# Designing a minibinder against a YaaL family protein

Let's begin with the surface the binder covers. Our target is a YaaL family protein from a Clostridiaceae bacterium, possibly a single domain of it, and the site is a mostly helical face where aromatic and aliphatic side chains lie among charged ones. A 64-residue minibinder rests two helices against it.

Here is the target: MGAELVKYGPGNSIKPKSVKRPVFRRSRASAALTCEERHIIDAALRAKEEWLEAGINFEQVTDELLVDYYTYRMKACESKYTYFLRLAKTKGLSHYLQV

And here is the starting binder: SKEEKKKALKMKIDRIKEFIAFYSAKLKKAKEEGDSGQAVAALEDMLAFLQRILDRLKEKLANV

In silico complex, binder last:
């Protein structure tokens, strides 16, 4: 379903590529996040995935230089993940992040 | 060779043990300082992942 959205609607003239946004955006209990809030959560999740991928590669490689490379990459990805977790806490988003 | 396999596995085991020690210290500090449940859970999840890698590497080393 890669159908291109028509951009003719009033207000937000393009029907958004993501049309699942709640109509009543003032309610933010657990169902809806702003774009900024969603971006922070997505960045944390991506950093976690990158950390996991680096660990998988670490386990698979045999060359000593590649083992060292993925060692450093895991450290970098953890720092990025920790940063976005802390940012989420500052913005009251911690309960949206999975364990 | 068999000896080259053992050396590579021992190197990886040493690196993973260093990671586990590092994240274990961070987890202990986070619990002592009353950090958020999400922060503690994230460290616990990372440690579990690393422990599984360590277990697999030790098994491979034992079977070389």
């Amino acid at each position: 379903m890669g159908a291109e959205l028509v951009k003719y609607g009033p207000g937000n003239s393009i029907k958004p590529k993501s049309v699942k946004r709640p109509v009543f955006r003032r309610s933010r209990a657990s169902a809806a996040l702003t774009c900024e809030e969603r971006h922070i959560i997505d960045a944390a999740l991506r950093a976690k995935e990158e950390w996991l991928e680096a660990g998988i590669n670490f386990e698979q490689v045999t060359d000593e230089l590649l083992v060292d490379y993925y060692t450093y990459r895991m450290k970098a990805c953890e720092s990025k993940y920790t940063y976005f977790l802390r940012l989420a806490k500052t913005k009251g988003l911690s309960h949206y992040l999975q364990v | 060779s068999k000896e080259e396999k053992k050396k590579a596995l021992k190197m990886k085991i040493d690196r993973i043990k260093e990671f586990i020690a590092f994240y274990s210290a961070k987890l202990k500090k986070a619990k002592e300082e009353g950090d958020s449940g999400q922060a503690v859970a994230a460290l616990e999840d990372m440690l579990a992942f690393l422990q599984r890698i360590l277990d697999r590497l030790k098994e491979k080393l034992a079977n070389v």

Every structure and binding effect we discuss comes from prediction rather than measurement. Each candidate carries substitutions in the binder and is compared with the parent sequence, the best design up to that point.

## R15K/F49L

For R15K/F49L, predicted binding to the target is much lower. In the binder's first helix, Lys15 keeps arginine's salt bridge to target Asp68. In the second, Phe49 lies against the target's Trp51, Leu52 and Gly55, and leucine no longer reaches the glycine. Glycine leaves room for a broad ring, so the loss may matter, though we cannot separate the two substitutions. We keep the starting design.

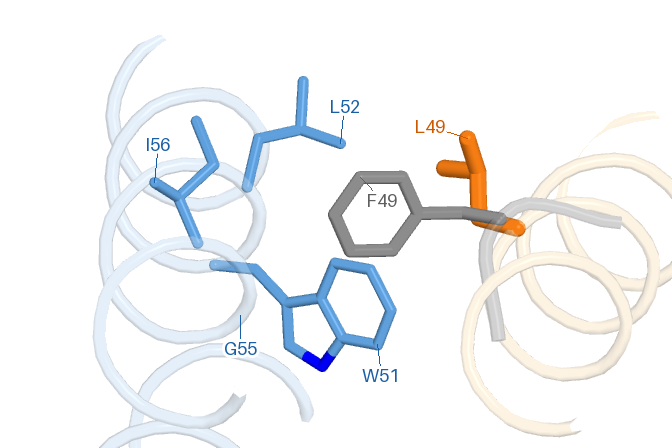
F49L beside target Trp51, Leu52, Gly55 and Ile56, with the old side chain gray, the new one orange and target residues blue. Here and below, any dashes link polar atoms that lie close in one sampled model; some don't hold up in repeat predictions, and the text doesn't count them.

## E33A/A39E

Now we make E33A/A39E, and the binder's predicted hold on the target is tighter. Position 33 has no lasting target contact with either residue. Ala39, in the second helix, has none either, but glutamate there forms a salt bridge with target Arg86. That charge pair is the visible explanation, although Ala33 could contribute indirectly. This candidate becomes the parent sequence.

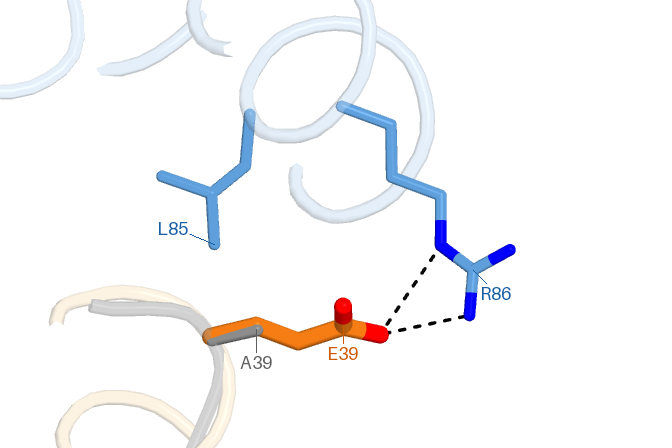
A39E near target Leu85 and Arg86.

## R15Y/I16E/Q38E/E39L

The R15Y/I16E/Q38E/E39L variant's predicted binding falls far short of the parent sequence's. Tyr15 trades the salt bridge with target Asp68 for a hydrogen bond. Glu16 only grazes target Phe58, putting a charge where isoleucine offered a nonpolar surface. Glu38 stays against target Ser94, while Leu39 touches target Thr82 and gives up the Arg86 bridge. Several of these could hurt, and we carry none forward.

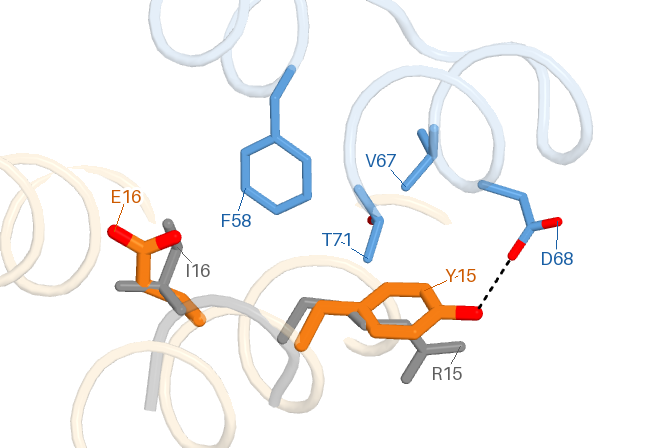
R15Y and I16E with target Phe58, Val67, Asp68 and Thr71.

## K7M/D45N/F49L/L50M

If we make K7M/D45N/F49L/L50M, binding is likely to be poorer. Removing the charges at binder positions 7 and 45 breaks salt bridges to target Glu64 and Lys48, respectively. Met50 still meets target Trp51, but Leu49 loses target Leu52 and Gly55. New hydrogen bonds from binder Gln38 to target Ser94 apparently do not compensate, so the parent sequence stays.

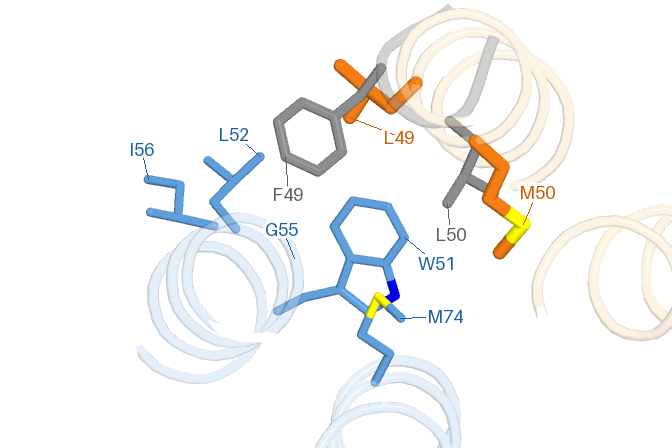
F49L and L50M with target Trp51, Leu52, Gly55, Ile56 and Met74.

## I53R/L57A

In the I53R/L57A variant, predicted recognition of the target is far poorer than in the parent sequence. In the parent, binder Ile53 sits against target Gly55 and Glu59, and Leu57 brushes target Phe58 and Glu59. The candidate cannot be placed reliably on the target, so we have no new contacts to read. Perhaps arginine fits this snug spot badly, or alanine removes support between the binder's helices. We set it aside.

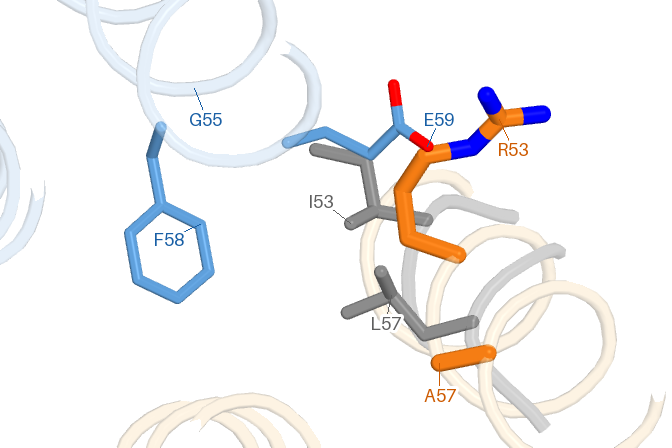
I53R and L57A by target Gly55, Phe58 and Glu59.

## M11A/Y23F/E39A

M11A/Y23F/E39A is predicted to weaken binding greatly. Ala11 is too short to keep methionine's contacts with target Glu64 and Val67. Phe23 stays against target Glu78 and adds Trp51, while Ala39 forfeits the bridge to target Arg86. The two truncations offer a plausible explanation, but neither is tested alone. The parent sequence is unchanged.

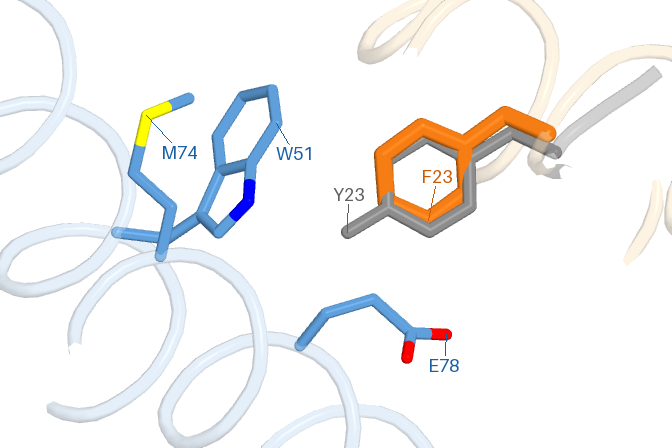
Y23F among target Trp51, Met74 and Glu78.

## F49M/L50V

For F49M/L50V, computed binding is lower. Both new side chains still touch target Trp51, and Met49 keeps Leu52. But methionine, like leucine, misses target Gly55, and binder Ile53 loses that contact too. Being hydrophobic may not be enough here; shape seems to count as well. We keep Phe49 and Leu50.

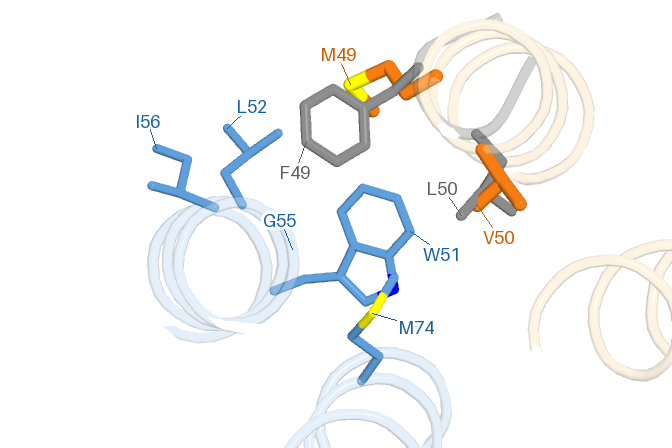
F49M and L50V against target Trp51, Leu52, Gly55, Ile56 and Met74.

## K12F/F22W/Y23L/E39L

The change is K12F/F22W/Y23L/E39L, and the modelled hold on the target is much looser. No dependable bound arrangement emerges. In the parent sequence, binder Lys12 runs along target Phe58 and Val67 and hydrogen-bonds to the backbone of Glu59 and Val61, bonds a phenylalanine side chain cannot make. The candidate also alters two neighbors of target Glu78 and removes the partner of target Arg86, so the cause is uncertain. We drop all four.

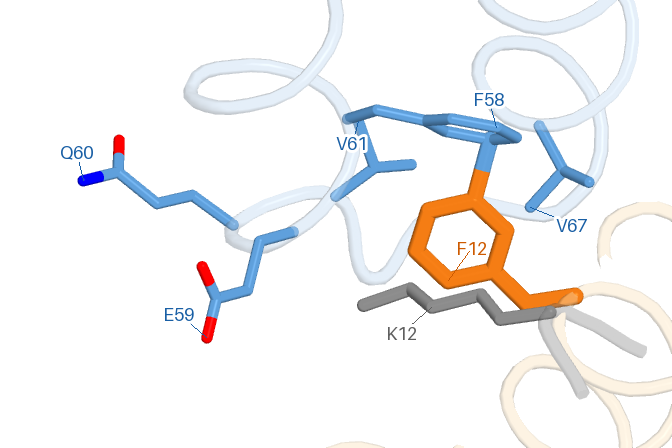
K12F near target Phe58, Glu59, Gln60, Val61 and Val67.

## I16L/R56I

The I16L/R56I variant is predicted to underperform the parent sequence in binding. Leu16 still contacts target Phe58. Ile56, in the second helix, still touches target Glu59 but cannot form arginine's salt bridge. Elsewhere, binder Arg15 slips off target Phe58 and binder Asp45 loses target Lys48, so a wider shift may contribute. We stay with the parent.

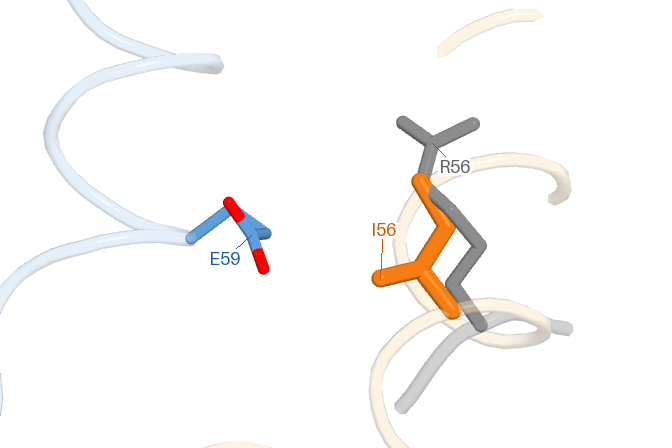
R56I next to target Glu59.

## R15H/F19Q/Y23R/A41D

If R15H/F19Q/Y23R/A41D is made, binding is likely to be far poorer. His15 keeps target Phe58 but loses the Asp68 bridge. Phe19 spans target Thr71, Met74 and Lys75, whereas glutamine retains only the lysine. Arg23 pairs with target Glu78 as binder Lys26 lets go of it, and Asp41 leaves target Val99. Thinner nonpolar coverage may be part of the cost, and nothing is retained.

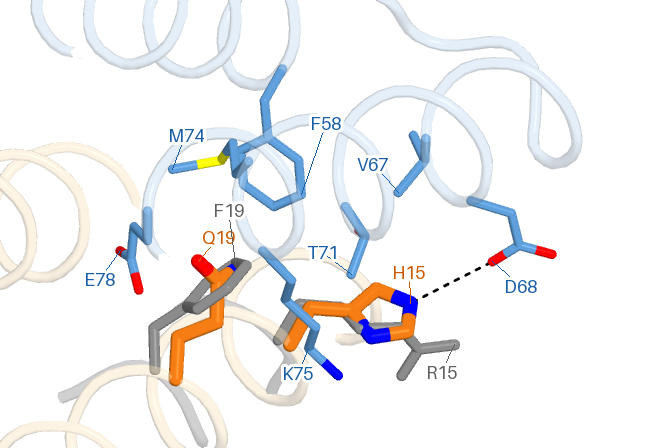
R15H and F19Q with target Phe58, Val67, Asp68, Thr71, Met74, Lys75 and Glu78.

## F19E/K26E/Q38P/M46K

In the F19E/K26E/Q38P/M46K variant, modelled recognition is much poorer than in the parent sequence. Glu19 and Lys46 form salt bridges with target Lys75 and Glu78, respectively. Yet position 19 gives up target Thr71 and Met74, and position 46 gives up Trp51 and Tyr81. Glu26 loses target Glu78, and Pro38 leaves target Ser94. New charge pairs apparently cannot repay so much lost packing, and the parent stands.

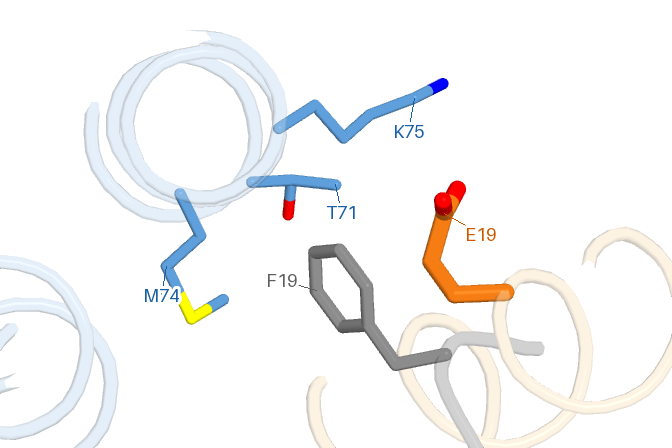
F19E facing target Thr71, Met74 and Lys75.

## K12R/A42S/F49L

K12R/A42S/F49L weakens predicted binding sharply, and the binder's position becomes unreliable. Arginine keeps the charge of Lys12, but its broader tip may not suit the target backbone at Glu59 and Val61. Serine adds a hydroxyl where Ala42 meets target Tyr81, and Leu49 again removes the ring beside target Trp51. Any of these could contribute, and we keep none.

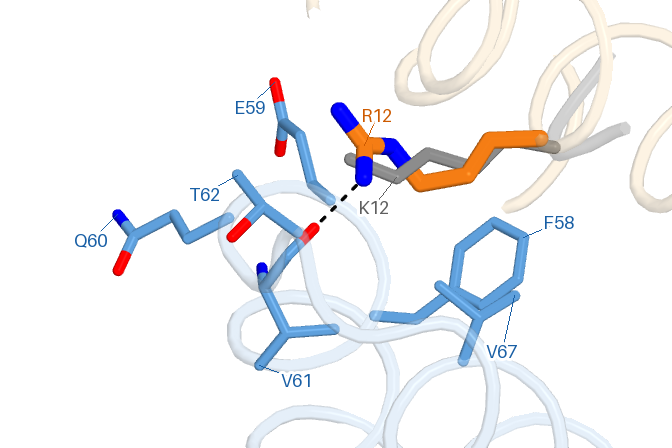
K12R by target Phe58, Glu59, Gln60, Val61, Thr62 and Val67.

## K6I/M11R/S36N

For K6I/M11R/S36N, predicted binding is about steady. Binder position 6 and loop position 36 make no persistent target contact, before or after. Arg11 exchanges methionine's packing against target Glu64 and Val67 for a salt bridge with Asp68, which looks like an even trade. With no clear gain, the parent sequence remains.

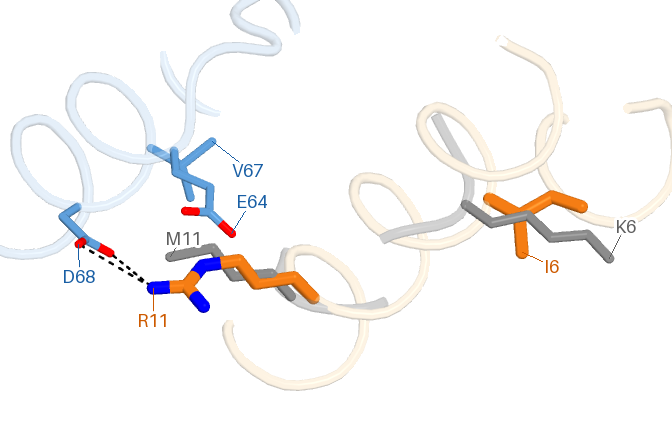
M11R and K6I, shown with target Glu64, Val67 and Asp68.

## A8I/R15L/Y23R

With the change A8I/R15L/Y23R, the predicted hold on the target is tighter. Ala8 only skims target Thr62, while the larger isoleucine rests against Glu64. Leu15 keeps target Phe58 without the Asp68 bridge, so that bridge is dispensable here. Arg23 adds a salt bridge to target Glu78, and binder Glu39 picks up target Lys89. Arg23 also appeared in a much weaker candidate, so we credit the combination, which becomes the parent sequence.

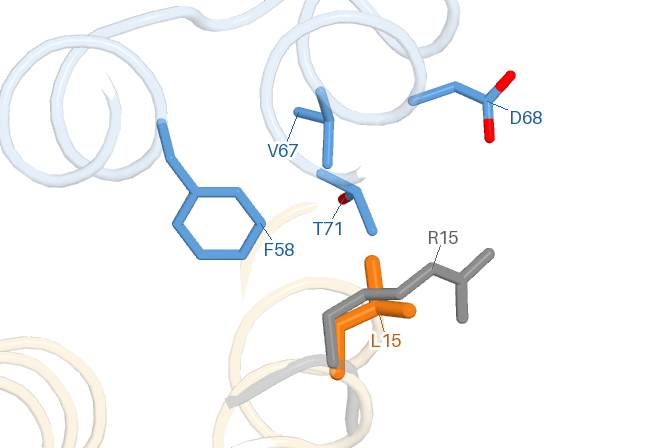
R15L with target Phe58, Val67, Asp68 and Thr71.

## A41N/M46I

The A41N/M46I variant's modelled binding greatly underperforms the parent sequence. Position 41 has only a glancing contact with target Val99 either way. Ile46 keeps target Trp51 and Glu78 but loses Tyr81. Binder Leu50 also leaves target Trp51, and bridges to target Lys48 and Lys89 disappear. Methionine's long, flexible chain may span this aromatic patch better than branched isoleucine does. We adopt neither substitution.

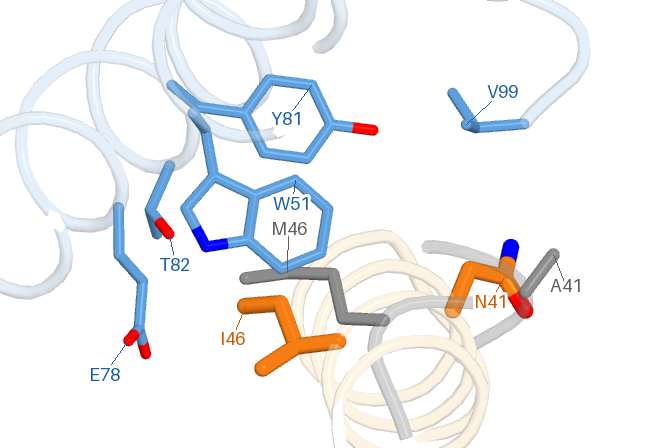
M46I and A41N with target Trp51, Glu78, Tyr81, Thr82 and Val99.

## L15F/R23I/Q38V/D45E

If we introduce L15F/R23I/Q38V/D45E, binding is likely to be better. Phe15 extends from target Phe58 across Thr71, Met74 and Lys75, while binder Phe19 shifts toward target Trp51 and Glu78. Val38 settles against target Ser94, Leu97 and Gln98, a region glutamine only brushed. Ile23 touches target Glu78 without a salt bridge, and Glu45 preserves the bridge to target Lys48. Broader packing plausibly explains the gain, and all four enter the parent sequence.

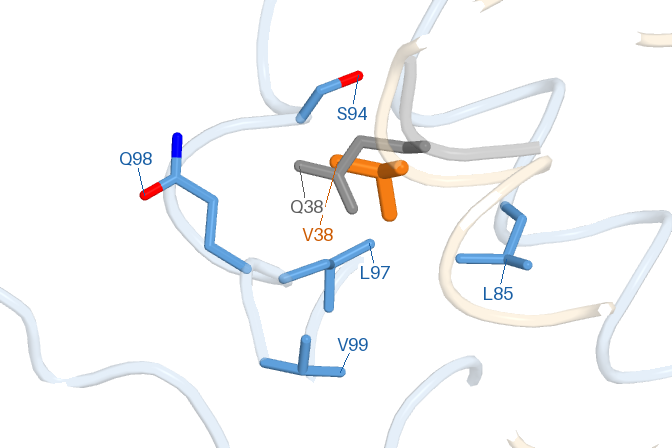
Q38V among target Leu85, Ser94, Leu97, Gln98 and Val99.

## F15A/A42I

In the F15A/A42I variant, predicted recognition roughly equals that of the parent sequence. Ala15 retains only target Phe58, but binder Phe19 returns to target Lys75, and Ile42 adds target Leu85 to its Tyr81 contact. Those gains may offset the missing ring, or the ring may matter less than its contacts suggest. We keep the parent.

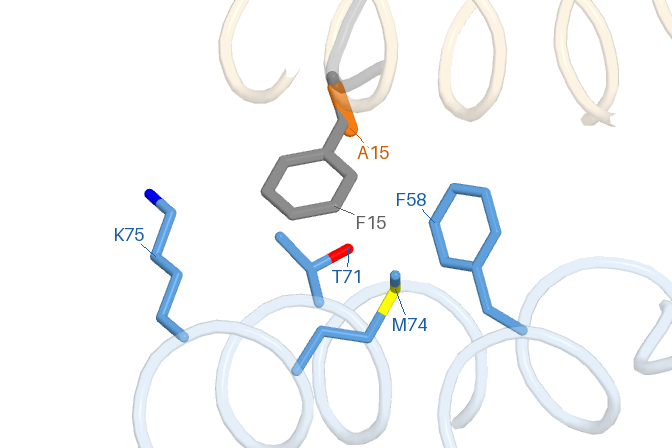
F15A beside target Phe58, Thr71, Met74 and Lys75.

## K10R/F19S/L47V

K10R/F19S/L47V has little effect on predicted binding. Binder positions 10 and 47 stay clear of the target. Ser19 abandons target Trp51, Met74 and Glu78, while binder Phe22 moves against Glu78. The contacts do not fully explain this tolerance, though Phe15 may now cover enough of the area to make Phe19 less necessary. The parent sequence stays.

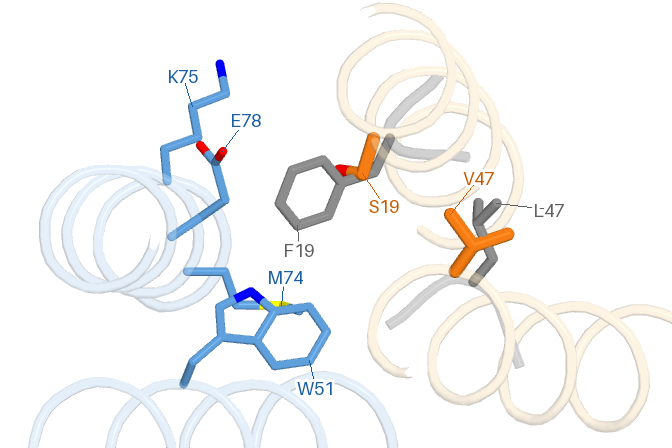
F19S and L47V, shown with target Trp51, Met74, Lys75 and Glu78.

## E45K/I53L

For E45K/I53L, computed binding is essentially steady. Lys45 gives up the bridge to target Lys48 but touches target Val99 and hydrogen-bonds to its backbone. Leu53 keeps target Glu59 and exchanges Gly55 for Phe58. Both positions seem to find alternative partners, and we retain the parent sequence.

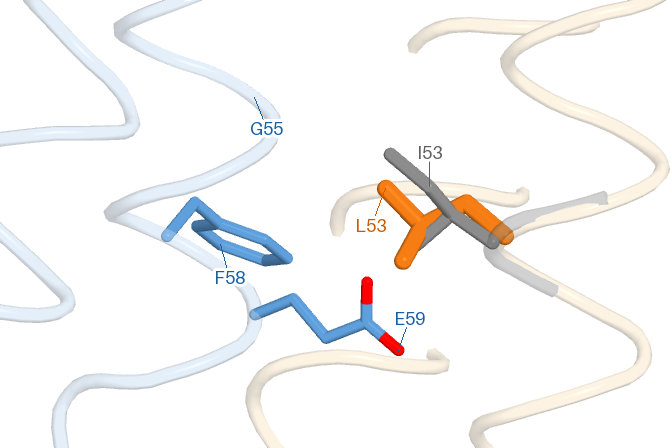
I53L near target Gly55, Phe58 and Glu59.

## What this target asks of a binder

The best design carries A8I/R15F/Y23I/E33A/Q38V/A39E/D45E relative to the start. It is predicted to bind far better, with a confidently modelled interface.

Its sequence is: SKEEKKKILKMKIDFIKEFIAFISAKLKKAKEAGDSGVEVAALEEMLAFLQRILDRLKEKLANV

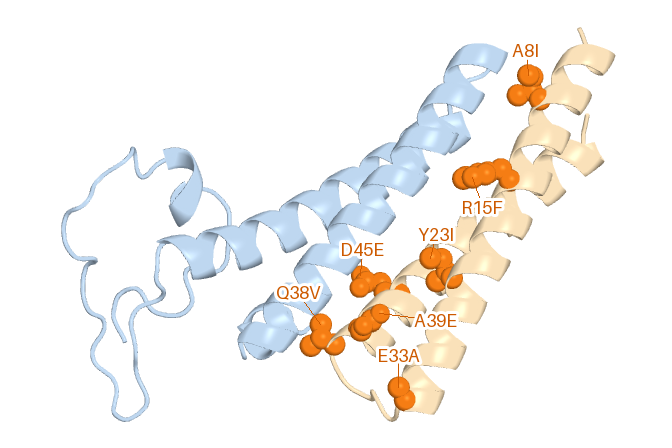
The whole final complex, with the target pale blue, the binder pale orange and side chains that differ from the start as orange spheres.

Remember that the substitutions always come in groups, so these lessons are inferences. The predictions favor a nonpolar center: binder Met46 spanning target Trp51 and Tyr81, Phe49 covering target Trp51, Leu52 and Gly55, and Leu50 alongside. They also favor binder Lys12 against the target backbone around Glu59. Every candidate replacing Lys12, Met46 or Phe49 is predicted to bind worse, even with similar side chains.

Around target Phe58, the predictions favor nonpolar residues at binder positions 15, 16 and 53, with isoleucine at 16. Phenylalanine at 15 or 19 covers target Met74, and either ring can go in the combinations tried while the other remains. Ile8, Ile23 and Val38 extend the packing in the best design.

At the rim, the predictions favor binder Glu39 near target Arg86, Arg56 near target Glu59, and Lys26 near target Glu78, while positions 11 and 45 accept alternative partners. They argue against charges at binder positions 16, 46 and 53, and against giving up central packing to gain a salt bridge.